Interviewer: The site on this flavodoxin from an unclassified Marinobacterium has a lone arginine among acidic and hydrophobic residues, and an 86-residue helical minibinder faces it.

The target sequence is: MSNLLIAVGTVYGSTIDLAEEAIEVLAAMGHSAEMFMDFQTNQLNSDSILLIMTASTGMGDIPDNLMGFYCDLLDEKPDLKDQRFAIVGLGDSGYDYFNGAARRLNELLLELGAQPVAETLLVDANEHPDPAEPIASWLATFNAY

The starting binder is: QSLPERIAKEFTHEDLEVIMYRAKQLTSDPEFVEAFQEFMRLFKKYEEGGLEAVDEEEFNKAYEEFKRKAEKNGLDEEALLKLLNQ

Predicted structure:
């Protein structure tokens, strides 16, 4: 049983529905999870897994509601060697900057020492019109850690 | 040295994104946000394709408009640099 903190990045709100579905999938696996639309660095802790579920905006940019967390990581540069994390990116491969937000968050968390519990999932709307399916399959891999 | 090259010595697109996010906490002027977004769009093109990827006259005009709107909102160059380094 694990405790997950879900940091949501969204432009139009569609990622919220996917996070709610992820919470149900995780609960069926015996995990507790809570979603946050304004996730803060002071919520990080070594007893929980940070799950980032984010869209990208503009030219692969981080959505405004997640941008504060990203900026705080840049400023504070916390040592995250004991922090576990995983990332889902929601994007469209028809754009030049496919899943830029997820990629940049992954790079920053790794630079700060955080420990991935799964390979970052990059969901392509062109291949998966229902993103909930690949997300649920990916969440099932967490039990291998 | 061209204007895009001089700006790129001090800033990345990601730096400008941080500055814009923080500036939006200080002002809601939609004309400033529009000018900043247009400048950032052209700057991203430059970062990826070099000087050949941008029209320098268009780039310079977008930069000057961004600066003018920023100053209208109390965000001179020193203020913008402080937003990056909070």
């Amino acid at each position: 049983m694990s405790n997950l903190l879900i940091a949501v990045g969204t432009v139009y709100g569609s990622t919220i529905d996917l996070a709610e579905e992820a919470i149900e999938v995780l609960a069926a696996m015996g995990h507790s999870a809570e979603m946050f639309m304004d996730f803060q660095t002071n919520q990080l802790n070594s007893d929980s897994i940070l799950l980032i579920m984010t869209a990208s905006t503009g030219m692969g940019d981080i959505p405004d509601n997640l941008m504060g967390f990203y900026c705080d990581l840049l400023d504070e540069k916390p040592d995250l060697k004991d922090q576990r994390f995983a990332i889902v990116g929601l994007g469209d491969s028809g754009y030049d900057y496919f899943n830029g937000a997820a990629r940049r968050l992954n790079e920053l968390l790794l630079e700060l020492g955080a420990q991935p519990v799964a390979e970052t999932l990059l969901v392509d709307a062109n291949e998966h019109p229902d993103p909930a399916e690949p997300i649920a399959s990916w969440l099932a891999t967490f039990n291998a850690y | 040295q061209s204007l895009p090259e001089r700006i790129a010595k001090e800033f990345t697109h990601e730096d400008l994104e941080v500055i814009m996010y923080r500036a939006k906490q200080l002002t809601s002027d939609p004309e400033f946000v529009e000018a900043f977004q247009e400048f950032m769009r052209l700057f991203k093109k430059y970062e990826e394709g070099g000087l050949e990827a941008v029209d320098e006259e268009e780039f310079n005009k977008a930069y000057e408009e961004f600066k003018r709107k920023a100053e209208k909102n109390g965000l001179d160059e020193e203020a913008l640099l402080k937003l990056l380094n909070q």

How do they meet?

Designer: Binder helix 2 lies across that arginine, R104, and the target's D61, D64, M67, C71 and D75. Helix 3 reaches the target's loop residues M59 and Y97. Every structure and binding effect here is computed, not measured.

Interviewer: The first candidate changes the binder's R41, which rests against target M59. What does R41→F do?

Designer: Predicted binding is about the same. Phenylalanine also leans on M59, so this contact seems not to need a charge. R41 stays.

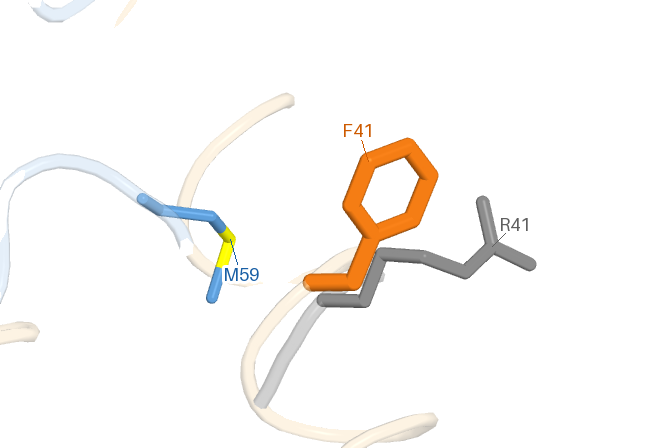
R41→F beside target M59, with the old side chain gray, the new one orange and target residues blue. In every panel, a dashed line is a polar contact in that particular model; the description keeps to bonds found in a majority of the models.

Interviewer: And V33→I, at a helix 3 position with no lasting target contact?

Designer: It makes no appreciable difference to predicted binding. Isoleucine doesn't engage the target either.

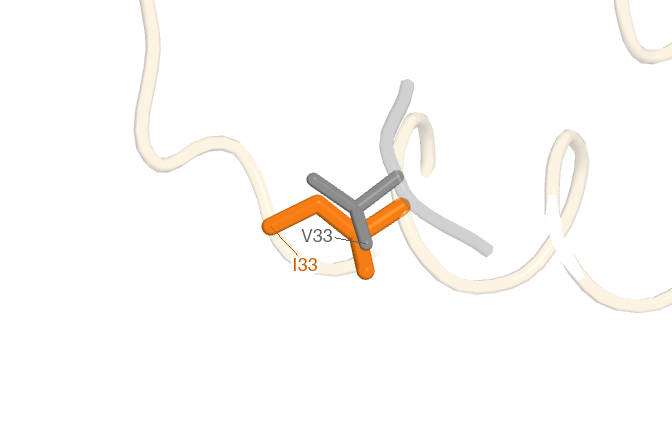
V33→I, with no target residue near enough to draw.

Interviewer: What about E14→D + R22→Y + L84→Y? E14 touches target R104, R22 forms a salt bridge with target D75, and L84 has no regular partner.

Designer: Together they are predicted to weaken binding greatly, and the binder has no reliable placement. Losing the salt bridge and shortening the acid could both matter.

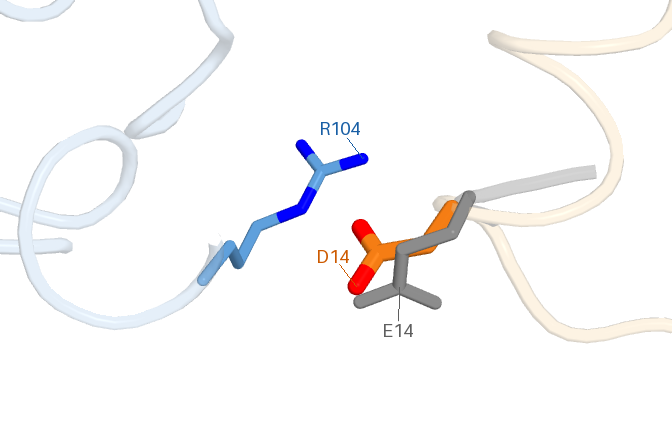
E14→D near target R104.

Interviewer: Next is Q37→E + N60→D + K67→M, three binder positions without sustained target contact.

Designer: Predicted binding holds level. The replacements also stay clear of the target, and the parent sequence is kept.

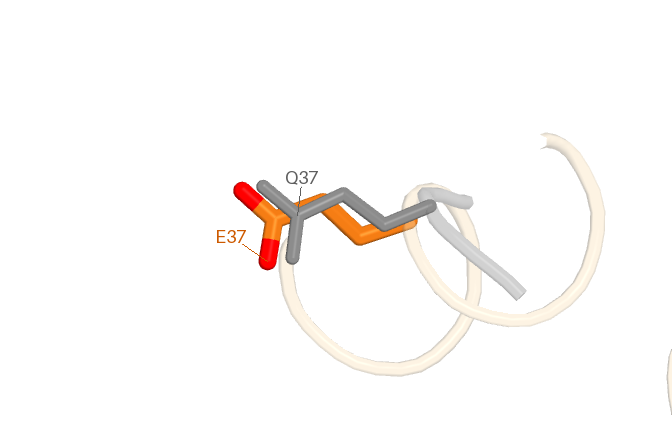
Q37→E, with no target residue in drawing range.

Interviewer: E17 bridges to target R104, hydrogen-bonds to the I62 backbone and touches M67 and the similarly charged D61. What happens with E17→K?

Designer: That alone is predicted to weaken binding sharply, with no trustworthy binding mode. Lysine might suit D61, but it brings a positive charge toward R104, which probably costs more.

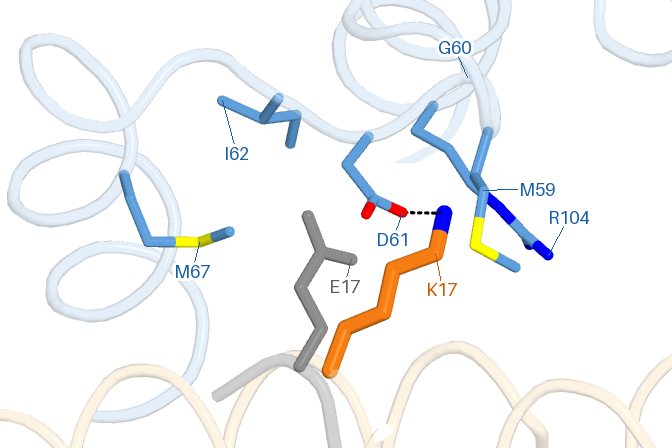
E17→K among target D61, I62, M67 and R104.

Interviewer: Take E14→D + M40→Y. E14 lies against target R104, and M40 only grazes target M59.

Designer: The pair is predicted to weaken binding. The model cannot place the binder with assurance, so contacts don't reveal which change is responsible.

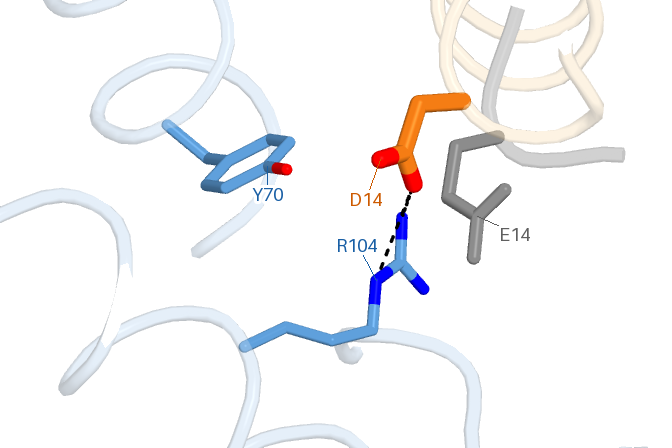
E14→D with target Y70 and R104.

Interviewer: How about E17→K + V18→Y + R41→Y? E17 pairs with target R104, V18 nestles against target M67 and C71, and R41 meets target M59.

Designer: They are predicted to weaken binding severely, leaving the arrangement uncertain. E17→K could account for that by itself, so we learn little about the tyrosines.

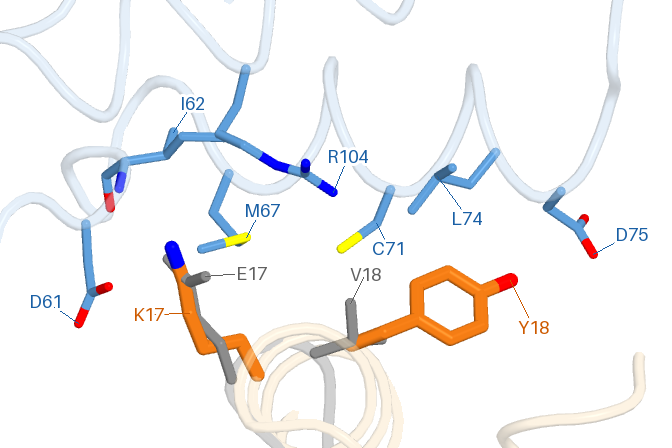
E17→K + V18→Y near target D61, M67, C71 and R104.

Interviewer: And E14→K + R22→Y, replacing the residues that meet target R104 and D75?

Designer: This candidate is predicted to weaken binding greatly, and no dependable complex emerges. Lysine may repel R104, while tyrosine cannot form a salt bridge with D75.

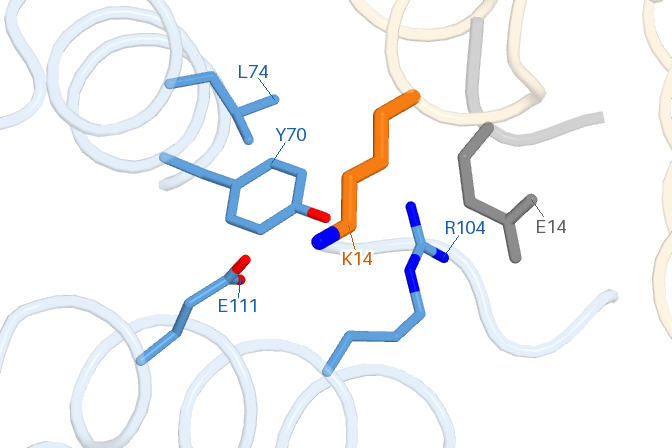
E14→K near target Y70, L74, R104 and E111.

Interviewer: What of E14→R + R41→S, where the old residues touch target R104 and M59 respectively?

Designer: These are predicted to weaken binding. R14 finds target Y70, L74 and E111, but S41 hardly reaches M59. Binder H13 and E17 lose their hydrogen bonds to the target's loop, and binder Y21 leaves target D64. The new contacts apparently don't repay those losses.

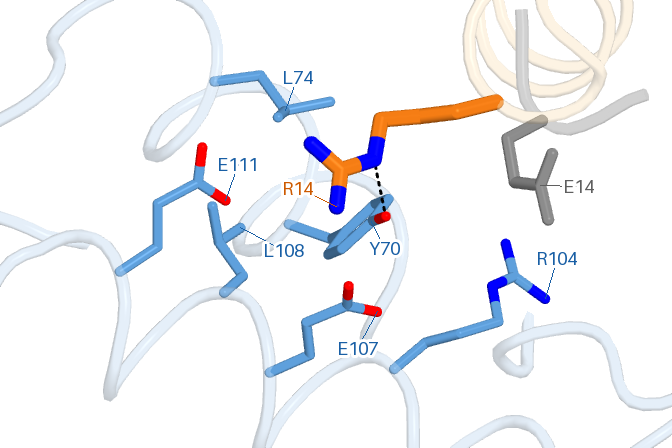
E14→R among target Y70, L74, R104 and E111.

Interviewer: Consider E17→H + Y21→I + K24→T. E17 bridges to target R104, Y21 covers target D64, M67, G68 and C71, and K24 pairs with D64.

Designer: The set is predicted to weaken binding heavily, with no credible docking. Giving up two salt bridges and a broad ring at once is a plausible cause.

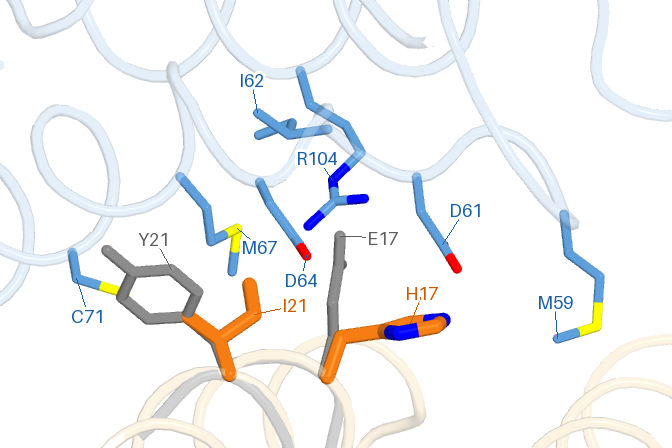
Y21→I + E17→H laid onto the parent sequence's pose, near target D61, D64, M67, C71 and R104.

Interviewer: Now E17→M + M40→R. E17 sits between target D61 and R104, and M40 just brushes target M59.

Designer: This is predicted to strengthen binding, and it becomes the parent sequence. M17 fits against target D61, M67, Y70 and R104, while R40 lies on M59 and bridges to D61. Binder H13 loses its hydrogen bond to D61, but E14 gains one to Y70. Replacing an acid beside D61 and supplying a positive partner likely helps, though neither change is isolated.

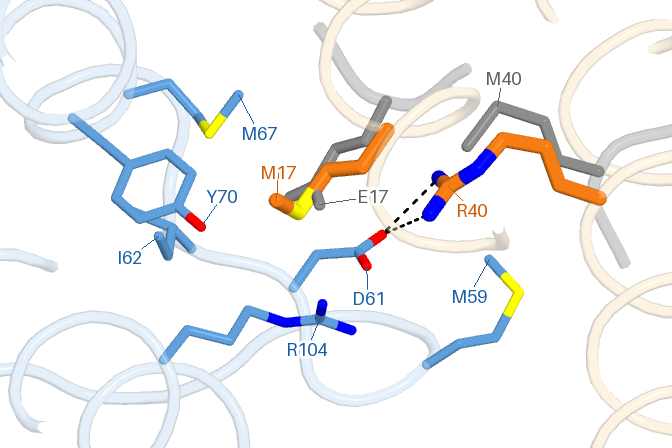
E17→M + M40→R among target M59, D61, M67, Y70 and R104.

Interviewer: What follows from Y21→F + R22→L? Y21 spans the target from D64 to C71, and R22 now touches C71 as well as pairing with D75.

Designer: They are predicted to weaken binding by a wide margin. F21 keeps the same neighbors, whereas L22 loses its hold on the target. That points to the missing salt bridge, although the tyrosine hydroxyl could also matter.

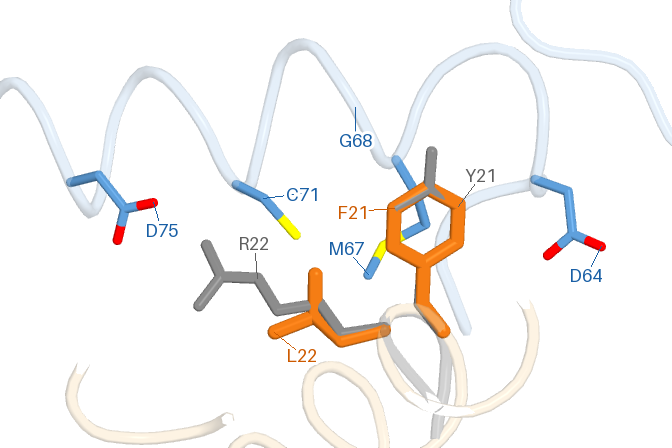
Y21→F + R22→L facing target D64, M67, C71 and D75.

Interviewer: And M17→R + Y21→V + R22→Y? Those residues currently meet the target around R104, M67 and D75 respectively.

Designer: This combination is predicted to weaken binding drastically, and the binder's position is unresolved. Arginine may repel R104, valine covers less surface, and the D75 pairing cannot form.

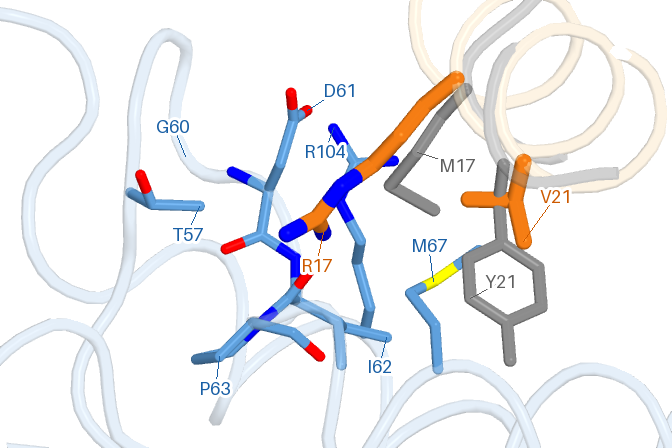
M17→R + Y21→V overlaid on the parent sequence's pose, near target D61, I62, M67 and R104.

Interviewer: In V18→F + R22→K, both old residues touch target C71, and R22 also bridges to D75. How does that fare?

Designer: It is predicted to weaken binding greatly, without a convincing placement. Phenylalanine may be too bulky there, or lysine may lack arginine's reach despite keeping the charge.

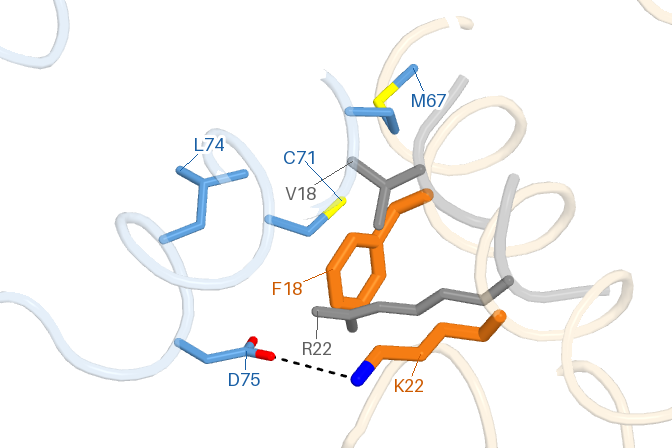
V18→F + R22→K near target M67, C71, L74 and D75.

Interviewer: H13 now hydrogen-bonds to target R104. What does H13→Y do?

Designer: It is predicted to strengthen binding and is carried forward. Y13 lies against target M59, D61 and R104 and hydrogen-bonds to D61, although binder R22 slips off C71. The larger ring probably covers more surface while its hydroxyl reaches the acid.

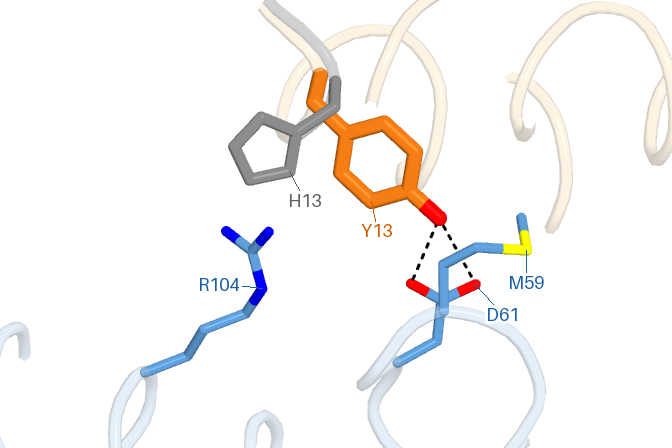
H13→Y beside target M59, D61 and R104.

Interviewer: Then K24→R + Q37→D + K44→L? K24 pairs with target D64, Q37 skims target M59, and K44 touches target M59 and Y97, close to the positive R104.

Designer: These are predicted to strengthen binding, and all three join the parent sequence. R24 keeps the salt bridge, D37 remains marginal, and L44 rests on Y97. Binder M17 gains target I62 and R22 regains C71, while E14 leaves Y70 and nears target E107. Relieving repulsion with R104 may help, but the credit can't be divided.

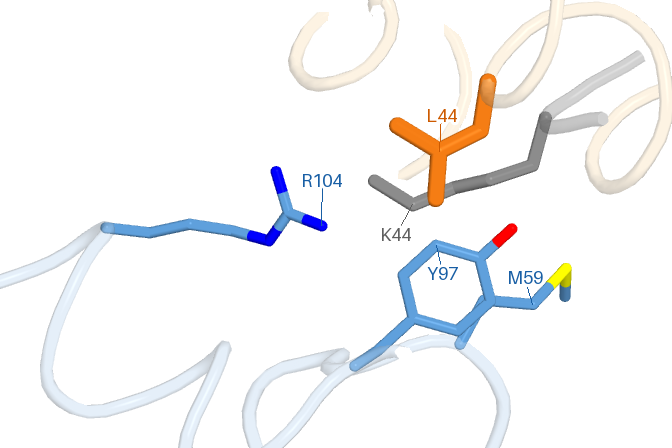
K44→L near target M59, Y97 and R104.

Interviewer: What about D37→E, where the aspartate scarcely meets target M59?

Designer: That one extra carbon is predicted to weaken binding. E37 approaches the negative target D61, and binder M17 loses I62. Repulsion is plausible, but glutamate was tolerated here in an earlier candidate, so the cost seems to depend on its surroundings.

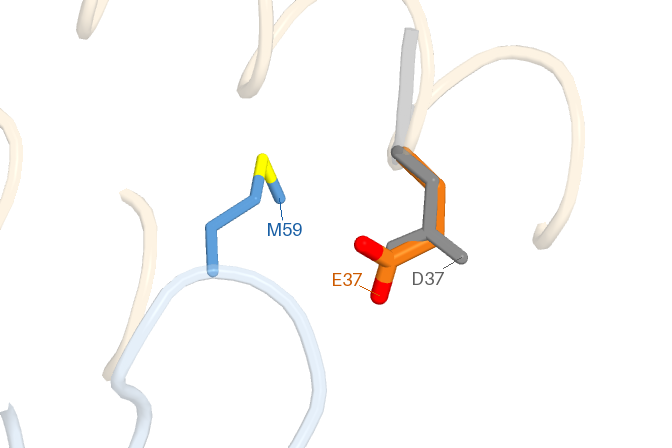
D37→E beside target M59.

Interviewer: Take E14→M + R24→F + E48→R. E14 bridges to target R104 near E107, R24 bridges to target D64, and E48 touches target Y97.

Designer: They are predicted to weaken binding substantially. M14 touches target Y70 and R104, and R48 stays on Y97, but F24 finds no stable partner. Binder M17 also loses target I62, M67 and Y70. Two missing salt bridges and looser central packing probably explain it.

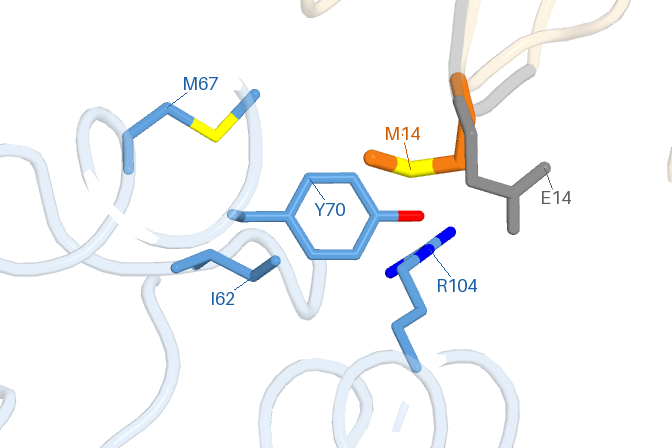
E14→M near target I62, M67, Y70 and R104.

Interviewer: And L44→R + E48→H, with both old residues resting on target Y97?

Designer: The pair is predicted to weaken binding. Both still touch Y97, and R44 even hydrogen-bonds to the target's M59 backbone. But it returns a positive charge to R104's neighborhood, which may outweigh that gain. Histidine's share is unclear.

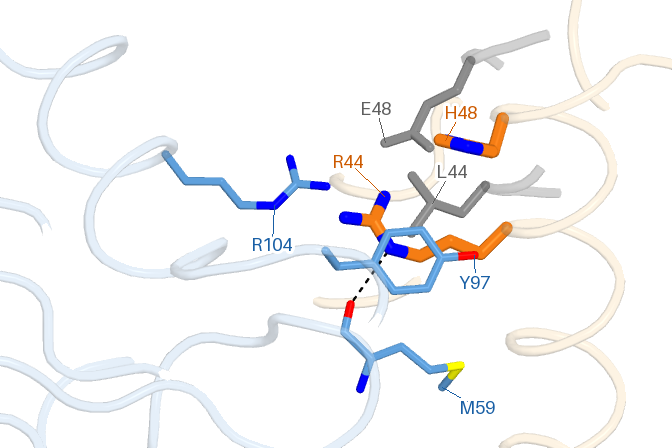
L44→R + E48→H near target M59, Y97 and R104.

Interviewer: Which design comes out best overall?

Designer: The one carrying H13→Y + E17→M + K24→R + Q37→D + M40→R + K44→L. It is predicted to strengthen binding greatly over the start, with a confidently modelled interface.

Its sequence is: QSLPERIAKEFTYEDLMVIMYRARQLTSDPEFVEAFDEFRRLFLKYEEGGLEAVDEEEFNKAYEEFKRKAEKNGLDEEALLKLLNQ

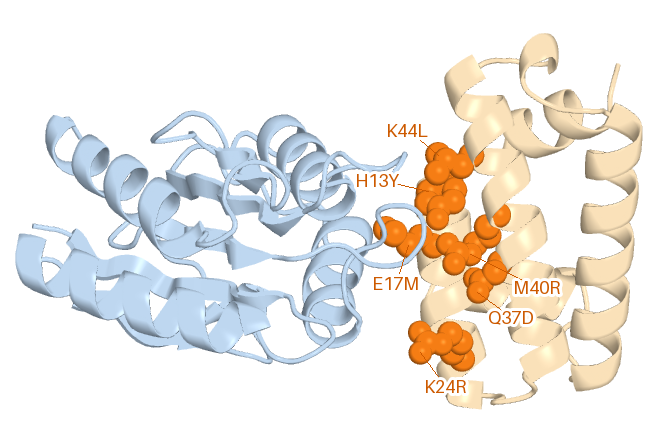
The final complex, with the target pale blue, the binder pale orange and side chains differing from the start as orange spheres.

Interviewer: What does this target want from a binder?

Designer: The predictions favor a hydrophobic center edged with matching charges. On helix 2, that means tyrosine at 13 reaching target D61, methionine at 17 against target I62, M67 and Y70, and compact V18 and aromatic Y21 over target C71. Around them, binder E14 pairs with target R104, R22 with D75, and R24 with D64. On helix 3, R40 pairs with target D61, position 41 offers arginine or phenylalanine to target M59, and L44 and E48 lie on target Y97.

They disfavor a positive charge at binder position 17, probably also at 44, and a longer acid at 37 in the final design. Every candidate replacing E14, V18, Y21 or R22 is predicted to weaken binding, so those are best kept, though none is changed alone.